Student: The target is a plasmid replication protein RepL domain-containing protein from unclassified Candidatus Bathyarchaeota.

Target sequence: MKVLVRRSGREAQRIIRDIAVLIRNTTWKCGRMERLVVNYLQRQLQRCGRAQTPVKDMLQYFKLSGKQKSEFFEAIKRLEKRHIIKIKEF

Starting nanobody: EVQLVESGGGVVQPGRSLRLSCAASGFTLSSYAMHWVRQAPGKGLEWIGNIMTGGITNYNPSLKSLVTISRDDSTNTLYLQMNSLRAEDTAIYYCAKLYFFYEPLRRDGPGDYWGKGTLVTVSS

Computed backbone of the complex, before any changes:
Amino acid sequence: MKVLVRRSGREAQRIIRDIAVLIRNTTWKCGRMERLVVNYLQRQLQRCGRAQTPVKDMLQYFKLSGKQKSEFFEAIKRLEKRHIIKIKEF
Amino acid sequence: EVQLVESGGGVVQPGRSLRLSCAASGFTLSSYAMHWVRQAPGKGLEWIGNIMTGGITNYNPSLKSLVTISRDDSTNTLYLQMNSLRAEDTAIYYCAKLYFFYEPLRRDGPGDYWGKGTLVTVSS
Repeated sequence: MKVLVRRSGREAQRIIRDIAVLIRNTTWKCGRMERLVVNYLQRQLQRCGRAQTPVKDMLQYFKLSGKQKSEFFEAIKRLEKRHIIKIKEF
Repeated sequence: EVQLVESGGGVVQPGRSLRLSCAASGFTLSSYAMHWVRQAPGKGLEWIGNIMTGGITNYNPSLKSLVTISRDDSTNTLYLQMNSLRAEDTAIYYCAKLYFFYEPLRRDGPGDYWGKGTLVTVSS
């Protein structure tokens, strides 16, 4: 496992198997989908002591499909760019 | 090797109280968030609550008034106190050390450790 390289459009499919980690506990200047992601990770912190979860689990929890799924991945990108979350391989 | 062994289950009359124990070995209980989960016949896993490393507890809102989670660090034992038991509280009760919190819960998560459970039957 190492041939895999981040690609924009195909990266969504790969990111599903990756782990989202909350780096900064903030919702400042976050849109609705971004806040849902941060709040979900805060709940993981409360339940397990670690603010991290598989991206797939968030998709399933929010029951996202179609356009909402695209909005979710765009939110993940924005949160990562702002260093609010980190995406890591599991 | 991590092991979790639940005990204290059995048949109990409605309205009574029961305390379950979970003996942990292979790790220090107070260094991890620990969970109680139950499964009623024919139902999925239901999270009861947890106790965090600092001693803070969180509970399923639907059960909060009926249960109390505690631990004894000197014996490395986790406890679940249940009060005012009802027939719908009949279930297998598990203690668990969970790495991720899945919704819905699953027993096969990577890094998770579960006991084999203790059966509580609430019956007249």

Tutor: All structures and effects on binding here are computed, not measured, so they may be mistaken.

Student: Numbering sequentially along each chain, what does Leu98 to Tyr do in the binder's CDR3?

Tutor: Predicted affinity decreases. Leu98 makes a backbone hydrogen bond to target Arg50, whereas the mutant cannot be placed reliably on the target. The larger ring may be hard to accommodate, but there are no contacts to confirm that. The starting design remains the template, the design we build on.

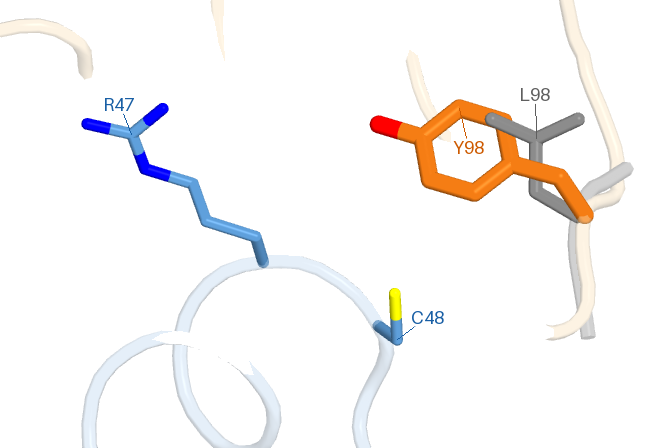
Leu98 to Tyr near target Arg47 and Cys48, with the old side chain gray, the new one orange and target residues blue. Throughout, dashed lines are the polar contacts of just the one model drawn; a bond that most other predictions lack is treated as absent in the text.

Student: What about Asn50 to Gly in CDR2 together with Tyr102 to Arg in CDR3?

Tutor: The pair is expected to help. Gly50 gives up hydrogen bonds to the backbone of target Gln46 and Arg47, and binder Leu98 loses its bond to target Arg50. However, Arg102 lies against target Asp57 as the tyrosine did and adds a salt bridge. That charge pairing could explain the gain, though this mutant alone cannot separate the substitutions. Both enter the template.

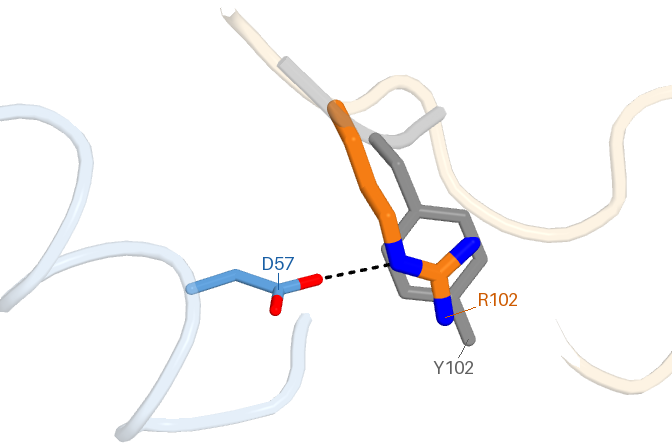
Tyr102 to Arg beside target Asp57.

Student: And Ala33 to Pro in CDR1, with Phe100 to Met in CDR3?

Tutor: The predicted effect is negative. Proline touches target Cys48 just as alanine does. Phe100 covers Ile19, Gln52, Thr53 and Pro54 on the target's strands, and methionine misses Thr53. Binder Phe101 also gains contact with target Cys48 but loses its backbone hydrogen bond to Gln44. A flexible chain may cover that patch less well than a ring, but proline could share the blame.

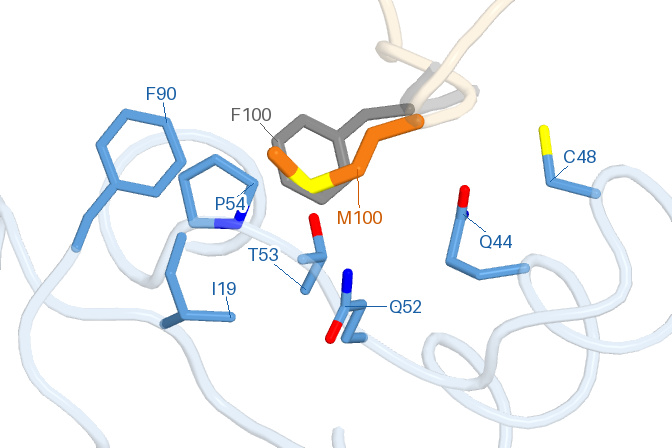
Phe100 to Met among target Ile19, Gln52, Thr53 and Pro54.

Student: How does Asn58 to Thr in CDR2 fare?

Tutor: It is predicted to destabilize the complex greatly. Asn58 hydrogen-bonds to the backbone of target Gln46, in a helix, and the mutant has no dependable binding geometry. Threonine is polar too, but its hydroxyl sits closer to the main chain and may not reach the same partner.

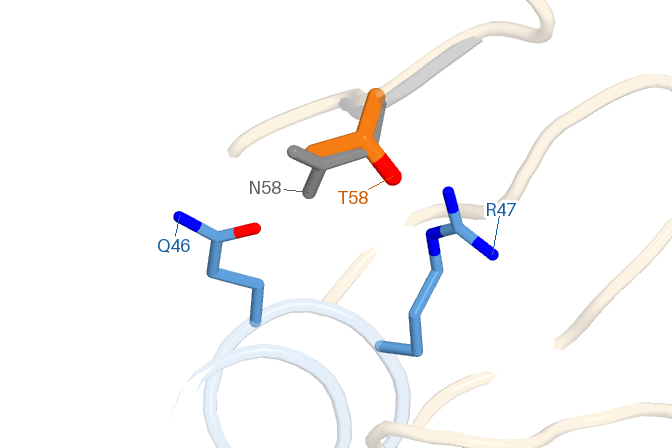
Asn58 to Thr, overlaid on the template's pose, near target Gln46 and Arg47.

Student: Suppose we reverse an earlier substitution, with binder Gly50 to Asn?

Tutor: Predicted affinity is essentially unchanged. Glycine has no lasting contact, while asparagine recovers a hydrogen bond to the backbone of target Arg47, apparently for little net benefit. This mutant differs from the start only by Arg102, which points to that arginine as the source of the earlier gain. The template keeps Gly50.

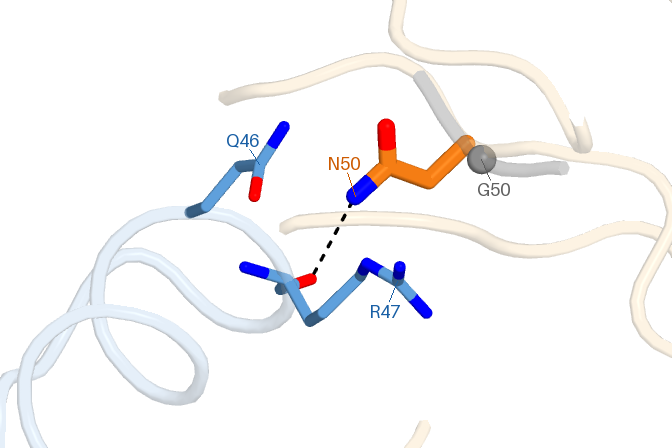
Gly50 to Asn beside target Gln46 and Arg47.

Student: Then what happens with Arg102 to Phe in the binder?

Tutor: That is expected to hurt. The ring rests on target Pro54 and Asp57 but cannot form a salt bridge. Elsewhere, binder Tyr99 gains a hydrogen bond to target Gln52, and binder Phe101 meets target Cys48. These additions seem not to repay the lost charge pair.

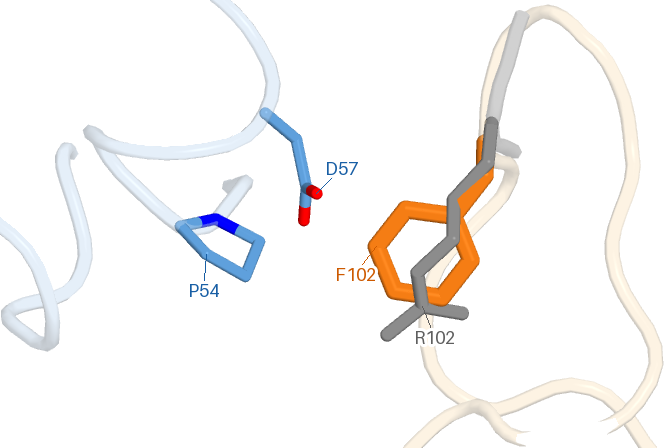
Arg102 to Phe with target Pro54 and Asp57.

Student: Back in CDR2, what about Met52 to Gln?

Tutor: The predicted effect is neutral. Methionine leans on target Gln46 and Arg47, while the similarly long glutamine hydrogen-bonds to the Gln46 backbone. Trading packing for a polar bond looks like an even exchange here, and Met52 stays.

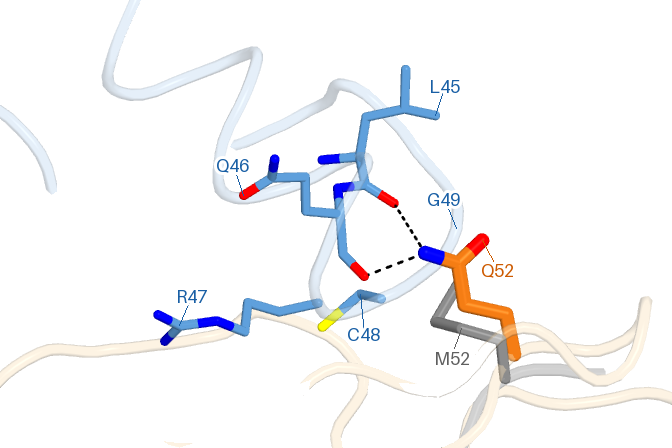
Met52 to Gln alongside target Leu45 through Gly49.

Student: And Met52 to Trp at that same position?

Tutor: Here predicted affinity decreases. Tryptophan keeps contact with target Gln46, leaves Arg47, and reaches Cys48 and Gly49. Touching more residues need not mean fitting better, and the rigid indole may be too bulky where the target's helix runs into a loop.

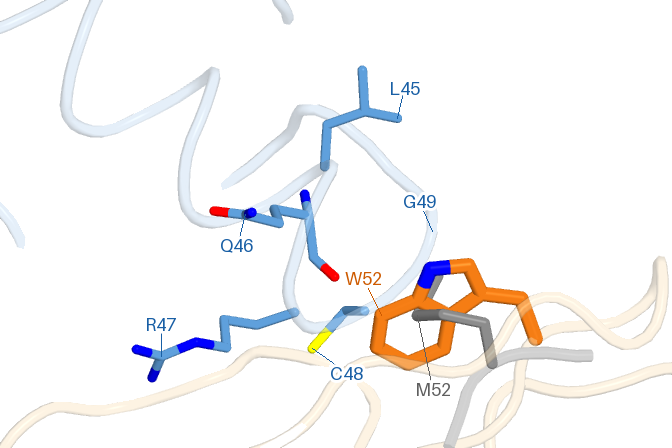
Met52 to Trp alongside target Leu45 through Gly49.

Student: What does Phe101 to His do in CDR3?

Tutor: It is predicted to destabilize the complex. Histidine preserves both the backbone hydrogen bond to target Gln44 and the packing against Arg47, and even adds a hydrogen bond to that arginine. The contacts alone do not explain the loss. Perhaps a nonpolar benzene ring suits the arginine's surface better, and costs less to remove from water.

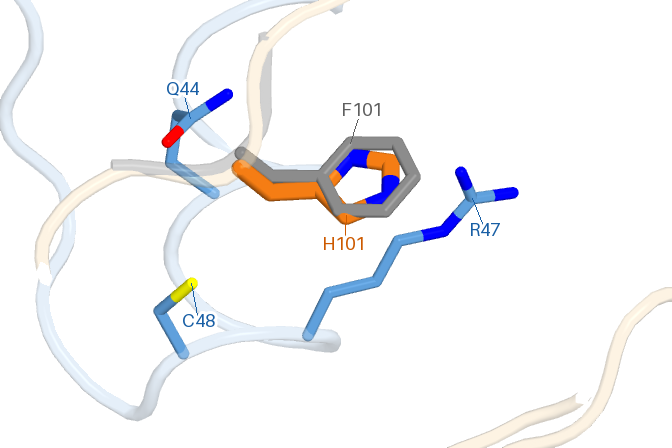
Phe101 to His near target Gln44, Arg47 and Cys48.

Student: How about His35 to Trp in CDR1?

Tutor: This substitution is expected to hurt. Both residues sit against target Arg47 and hydrogen-bond to its backbone, and tryptophan also touches Cys48. No contact disappears, so the cause is unclear, though crowding by the larger ring is possible.

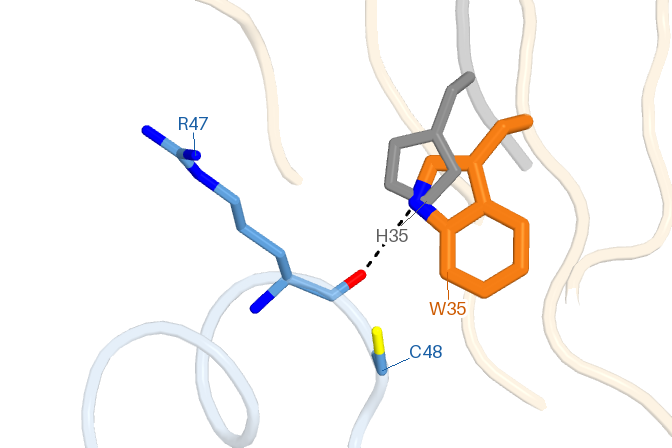
His35 to Trp beside target Arg47 and Cys48.

Student: What if CDR3 takes Phe100 to Tyr and Phe101 to Trp together?

Tutor: Predicted affinity decreases sharply. In the template, Phe100 covers the target's strand patch and Phe101 engages target Gln44 and Arg47. The mutant yields no trustworthy arrangement of the two proteins. Staying aromatic is evidently not enough, but I cannot say whether the added hydroxyl, the larger ring or both are responsible.

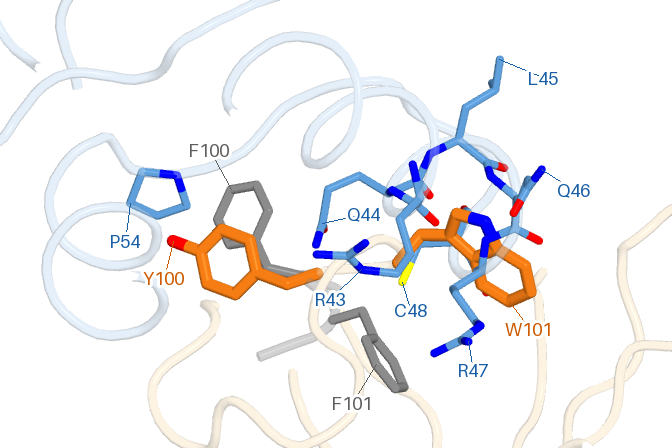
Phe100 to Tyr and Phe101 to Trp, overlaid on the template's pose, with target Arg43 through Cys48 and Pro54.

Student: Returning to CDR1, what comes of His35 to Asp?

Tutor: The predicted effect is strongly negative. Histidine offers target Arg47 packing and a hydrogen bond to its backbone, while with aspartate the binder's placement becomes uncertain. An acid near arginine sounds attractive, but this one may be too short and too costly to bury. Since tryptophan also loses ground, histidine's size and shape seem to matter.

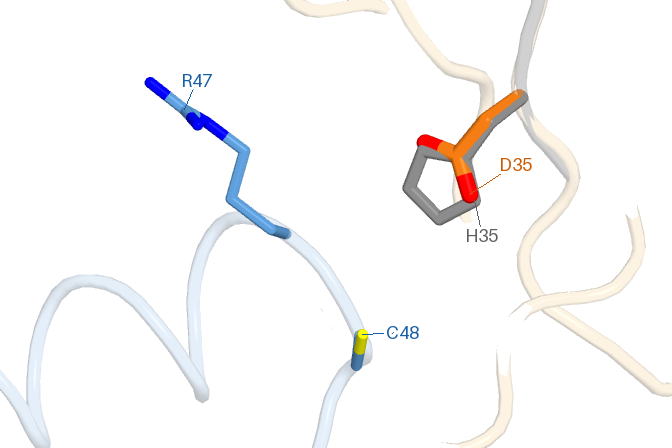
His35 to Asp, overlaid on the template's pose, near target Arg47 and Cys48.

Student: And Ala33 to Met, in the same loop?

Tutor: It is expected to hurt. Alanine touches only target Cys48, whereas methionine spreads over Arg47, Cys48 and Gly49. I infer that a methyl group already suits this space, and that a longer chain fits only at some cost.

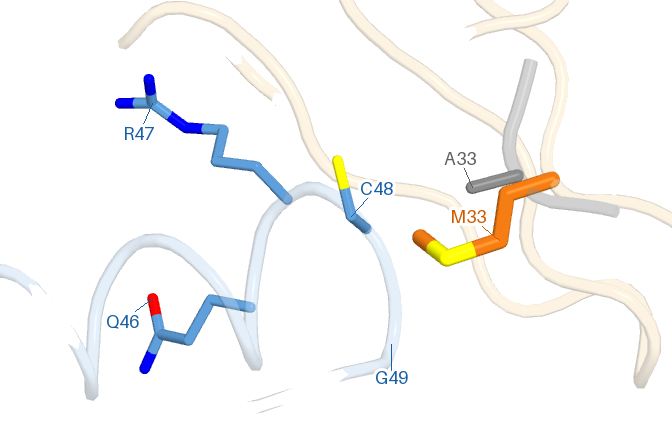
Ala33 to Met facing target Gln46 through Gly49.

Student: What is the outcome for Met52 to Leu in CDR2?

Tutor: Predicted affinity increases, and Leu52 joins the template. Packing shifts from target Gln46 and Arg47 to Cys48. Tryptophan reaches Cys48 too, so that contact cannot be the whole explanation. Leucine's compact, nonpolar shape may match the end of the helix better than the longer or bulkier alternatives.

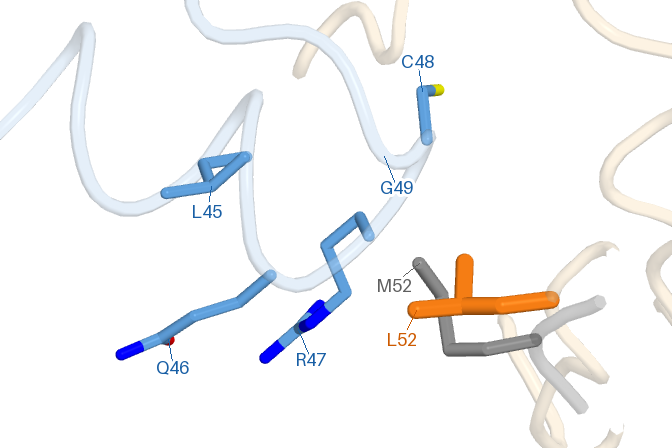
Met52 to Leu alongside target Leu45 through Gly49.

Student: With Leu52 in the binder, how does Arg102 to Phe turn out?

Tutor: On this template it is predicted to destabilize the complex severely. Again the salt bridge to target Asp57 gives way to packing against Pro54 and Asp57, this time with no gains elsewhere. A loss on two templates strengthens the case for a positive charge here.

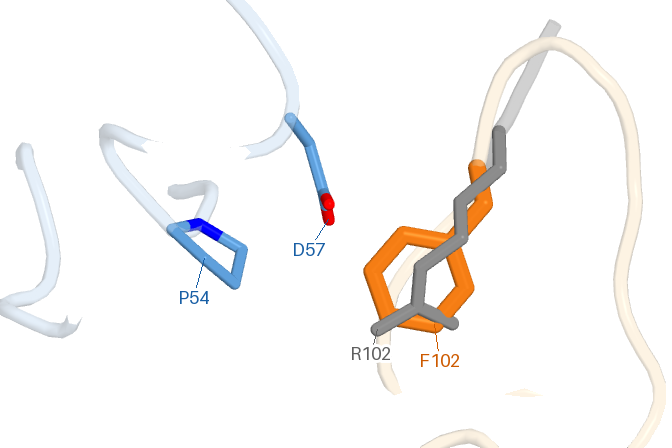
Arg102 to Phe in the Leu52 template, with target Pro54 and Asp57.

Student: What about Ala33 to Arg in CDR1 plus Leu98 to Asn in CDR3?

Tutor: Together they are expected to hurt badly. In the template, Ala33 rests on target Cys48 and Leu98 just grazes it, but no convincing complex emerges for the mutant. Both substitutions bring polar groups toward a small nonpolar contact, and arginine adds considerable bulk. Either could be at fault.

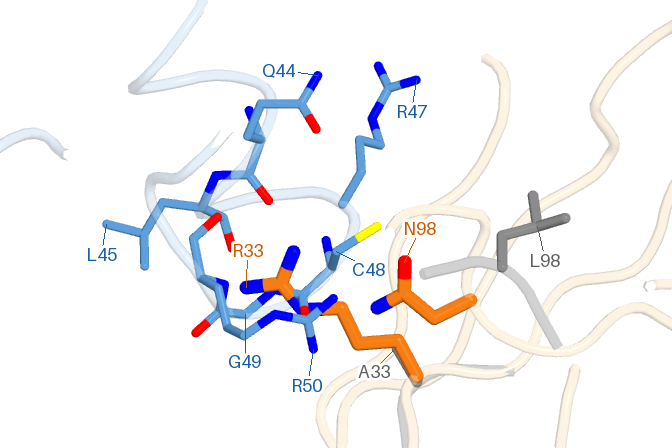
Ala33 to Arg and Leu98 to Asn, overlaid on the template's pose, around target Arg47, Cys48, Gly49 and Arg50.

Student: And the binder mutant combining Leu52 to Val with Phe101 to Asp?

Tutor: There is a large decrease in predicted affinity. Leu52 normally meets target Cys48, and Phe101 lies on target Arg47, but this mutant's pose is too uncertain to assign contacts. Valine shortens one nonpolar side chain, while aspartate replaces the other with a small charge. Lost packing is plausible at both sites, and their shares cannot be separated.

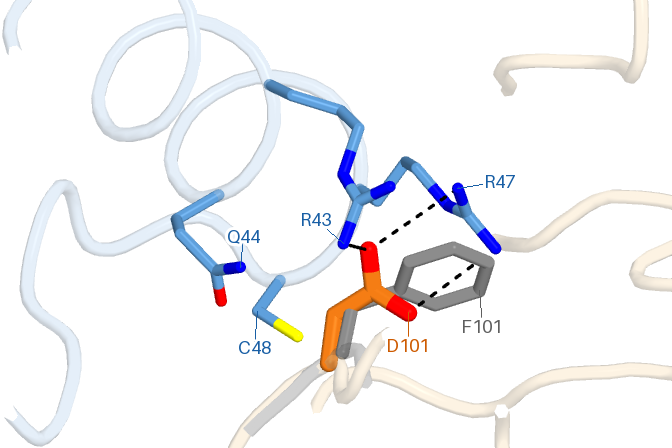
Phe101 to Asp near target Arg43, Gln44, Arg47 and Cys48.

Student: What does Tyr99 to Gln do in CDR3?

Tutor: It is predicted to stabilize the complex, so the template takes Gln99. Tyrosine lies against target Arg50 and makes a backbone hydrogen bond to it, whereas glutamine merely brushes target Phe90. Those contacts do not account for the improvement. The loop might settle more easily without the ring, but that is conjecture.

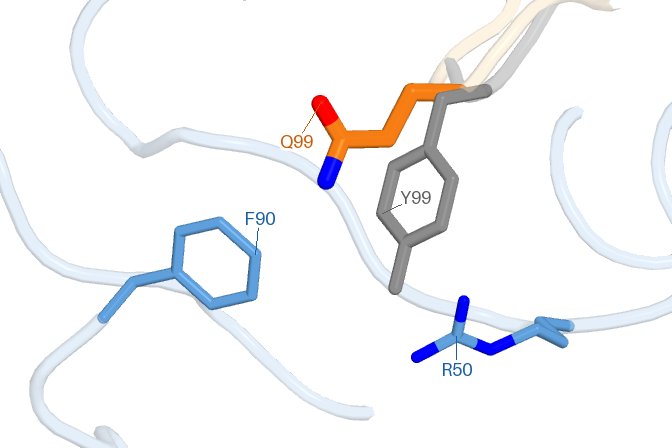
Tyr99 to Gln with target Arg50 and Phe90.

Student: And at the neighboring position, Phe100 to Leu?

Tutor: The predicted effect is very negative. Leucine retains target Gln52 and Pro54 but loses Ile19 and Thr53. New packing of binder Phe101 on target Gln44 and Cys48, and of binder Glu103 on target Tyr40, does not compensate. This substitution isolates position 100, and suggests that the patch needs phenylalanine's reach and flat face.

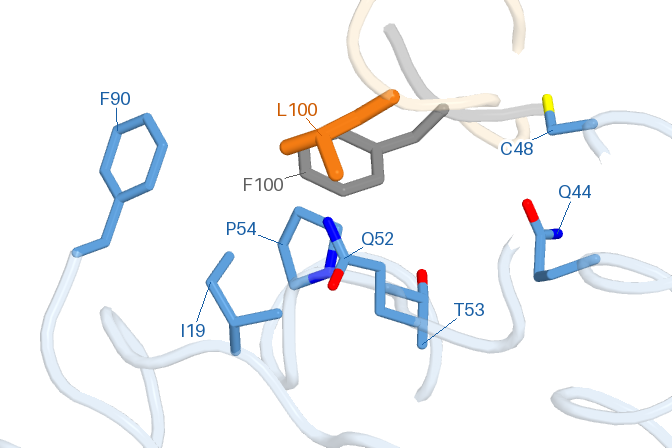
Phe100 to Leu among target Ile19, Gln52, Thr53 and Pro54.

Student: Which design comes out best overall?

Tutor: The one carrying Asn50 to Gly, Met52 to Leu, Tyr99 to Gln and Tyr102 to Arg. Its predicted binding is far better than that of the start, although confidence in the modelled interface is only moderate.

Final sequence: EVQLVESGGGVVQPGRSLRLSCAASGFTLSSYAMHWVRQAPGKGLEWIGGILTGGITNYNPSLKSLVTISRDDSTNTLYLQMNSLRAEDTAIYYCAKLQFFREPLRRDGPGDYWGKGTLVTVSS

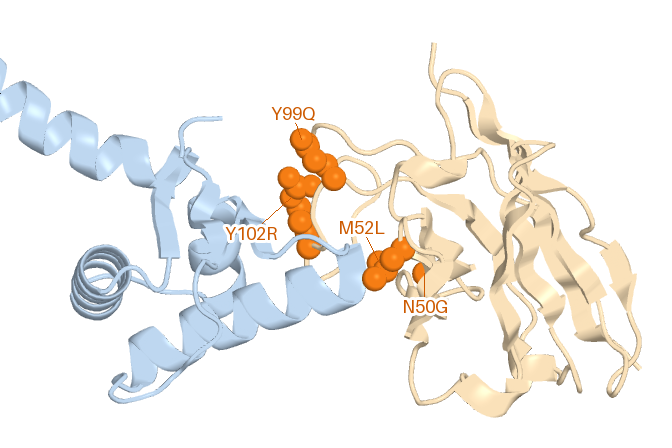
The whole final complex, with the target pale blue, the binder pale orange and side chains that differ from the start as orange spheres.

Student: So what does this target want from a binder?

Tutor: The predictions favor an interface carried by CDR3. Phe100 spans the target's strand patch of Ile19, Gln52, Thr53 and Pro54, while Phe101 lies on target Arg47 and bonds through its backbone to target Gln44. Complementary charges follow, with binder Arg102 pairing with target Asp57 and binder Glu103 with target Arg43, though no mutant tests that glutamate.

Around target Cys48, they favor modest nonpolar side chains, namely the binder's Ala33 and Leu52. Framework Trp47, also untested, adds packing on target Arg47. The binder's His35 and Asn58 appear worth keeping, although neither is among the final model's main contacts. Its position 50 accepts glycine or asparagine, and position 99 does better with glutamine than tyrosine.

The predictions argue against extra bulk at binder positions 33, 35, 52 and 98, an acid at 35, replacing Phe100 or Phe101, and removing the charge at 102. They reward side chains of suitable size and charge more than those that simply touch more of the target.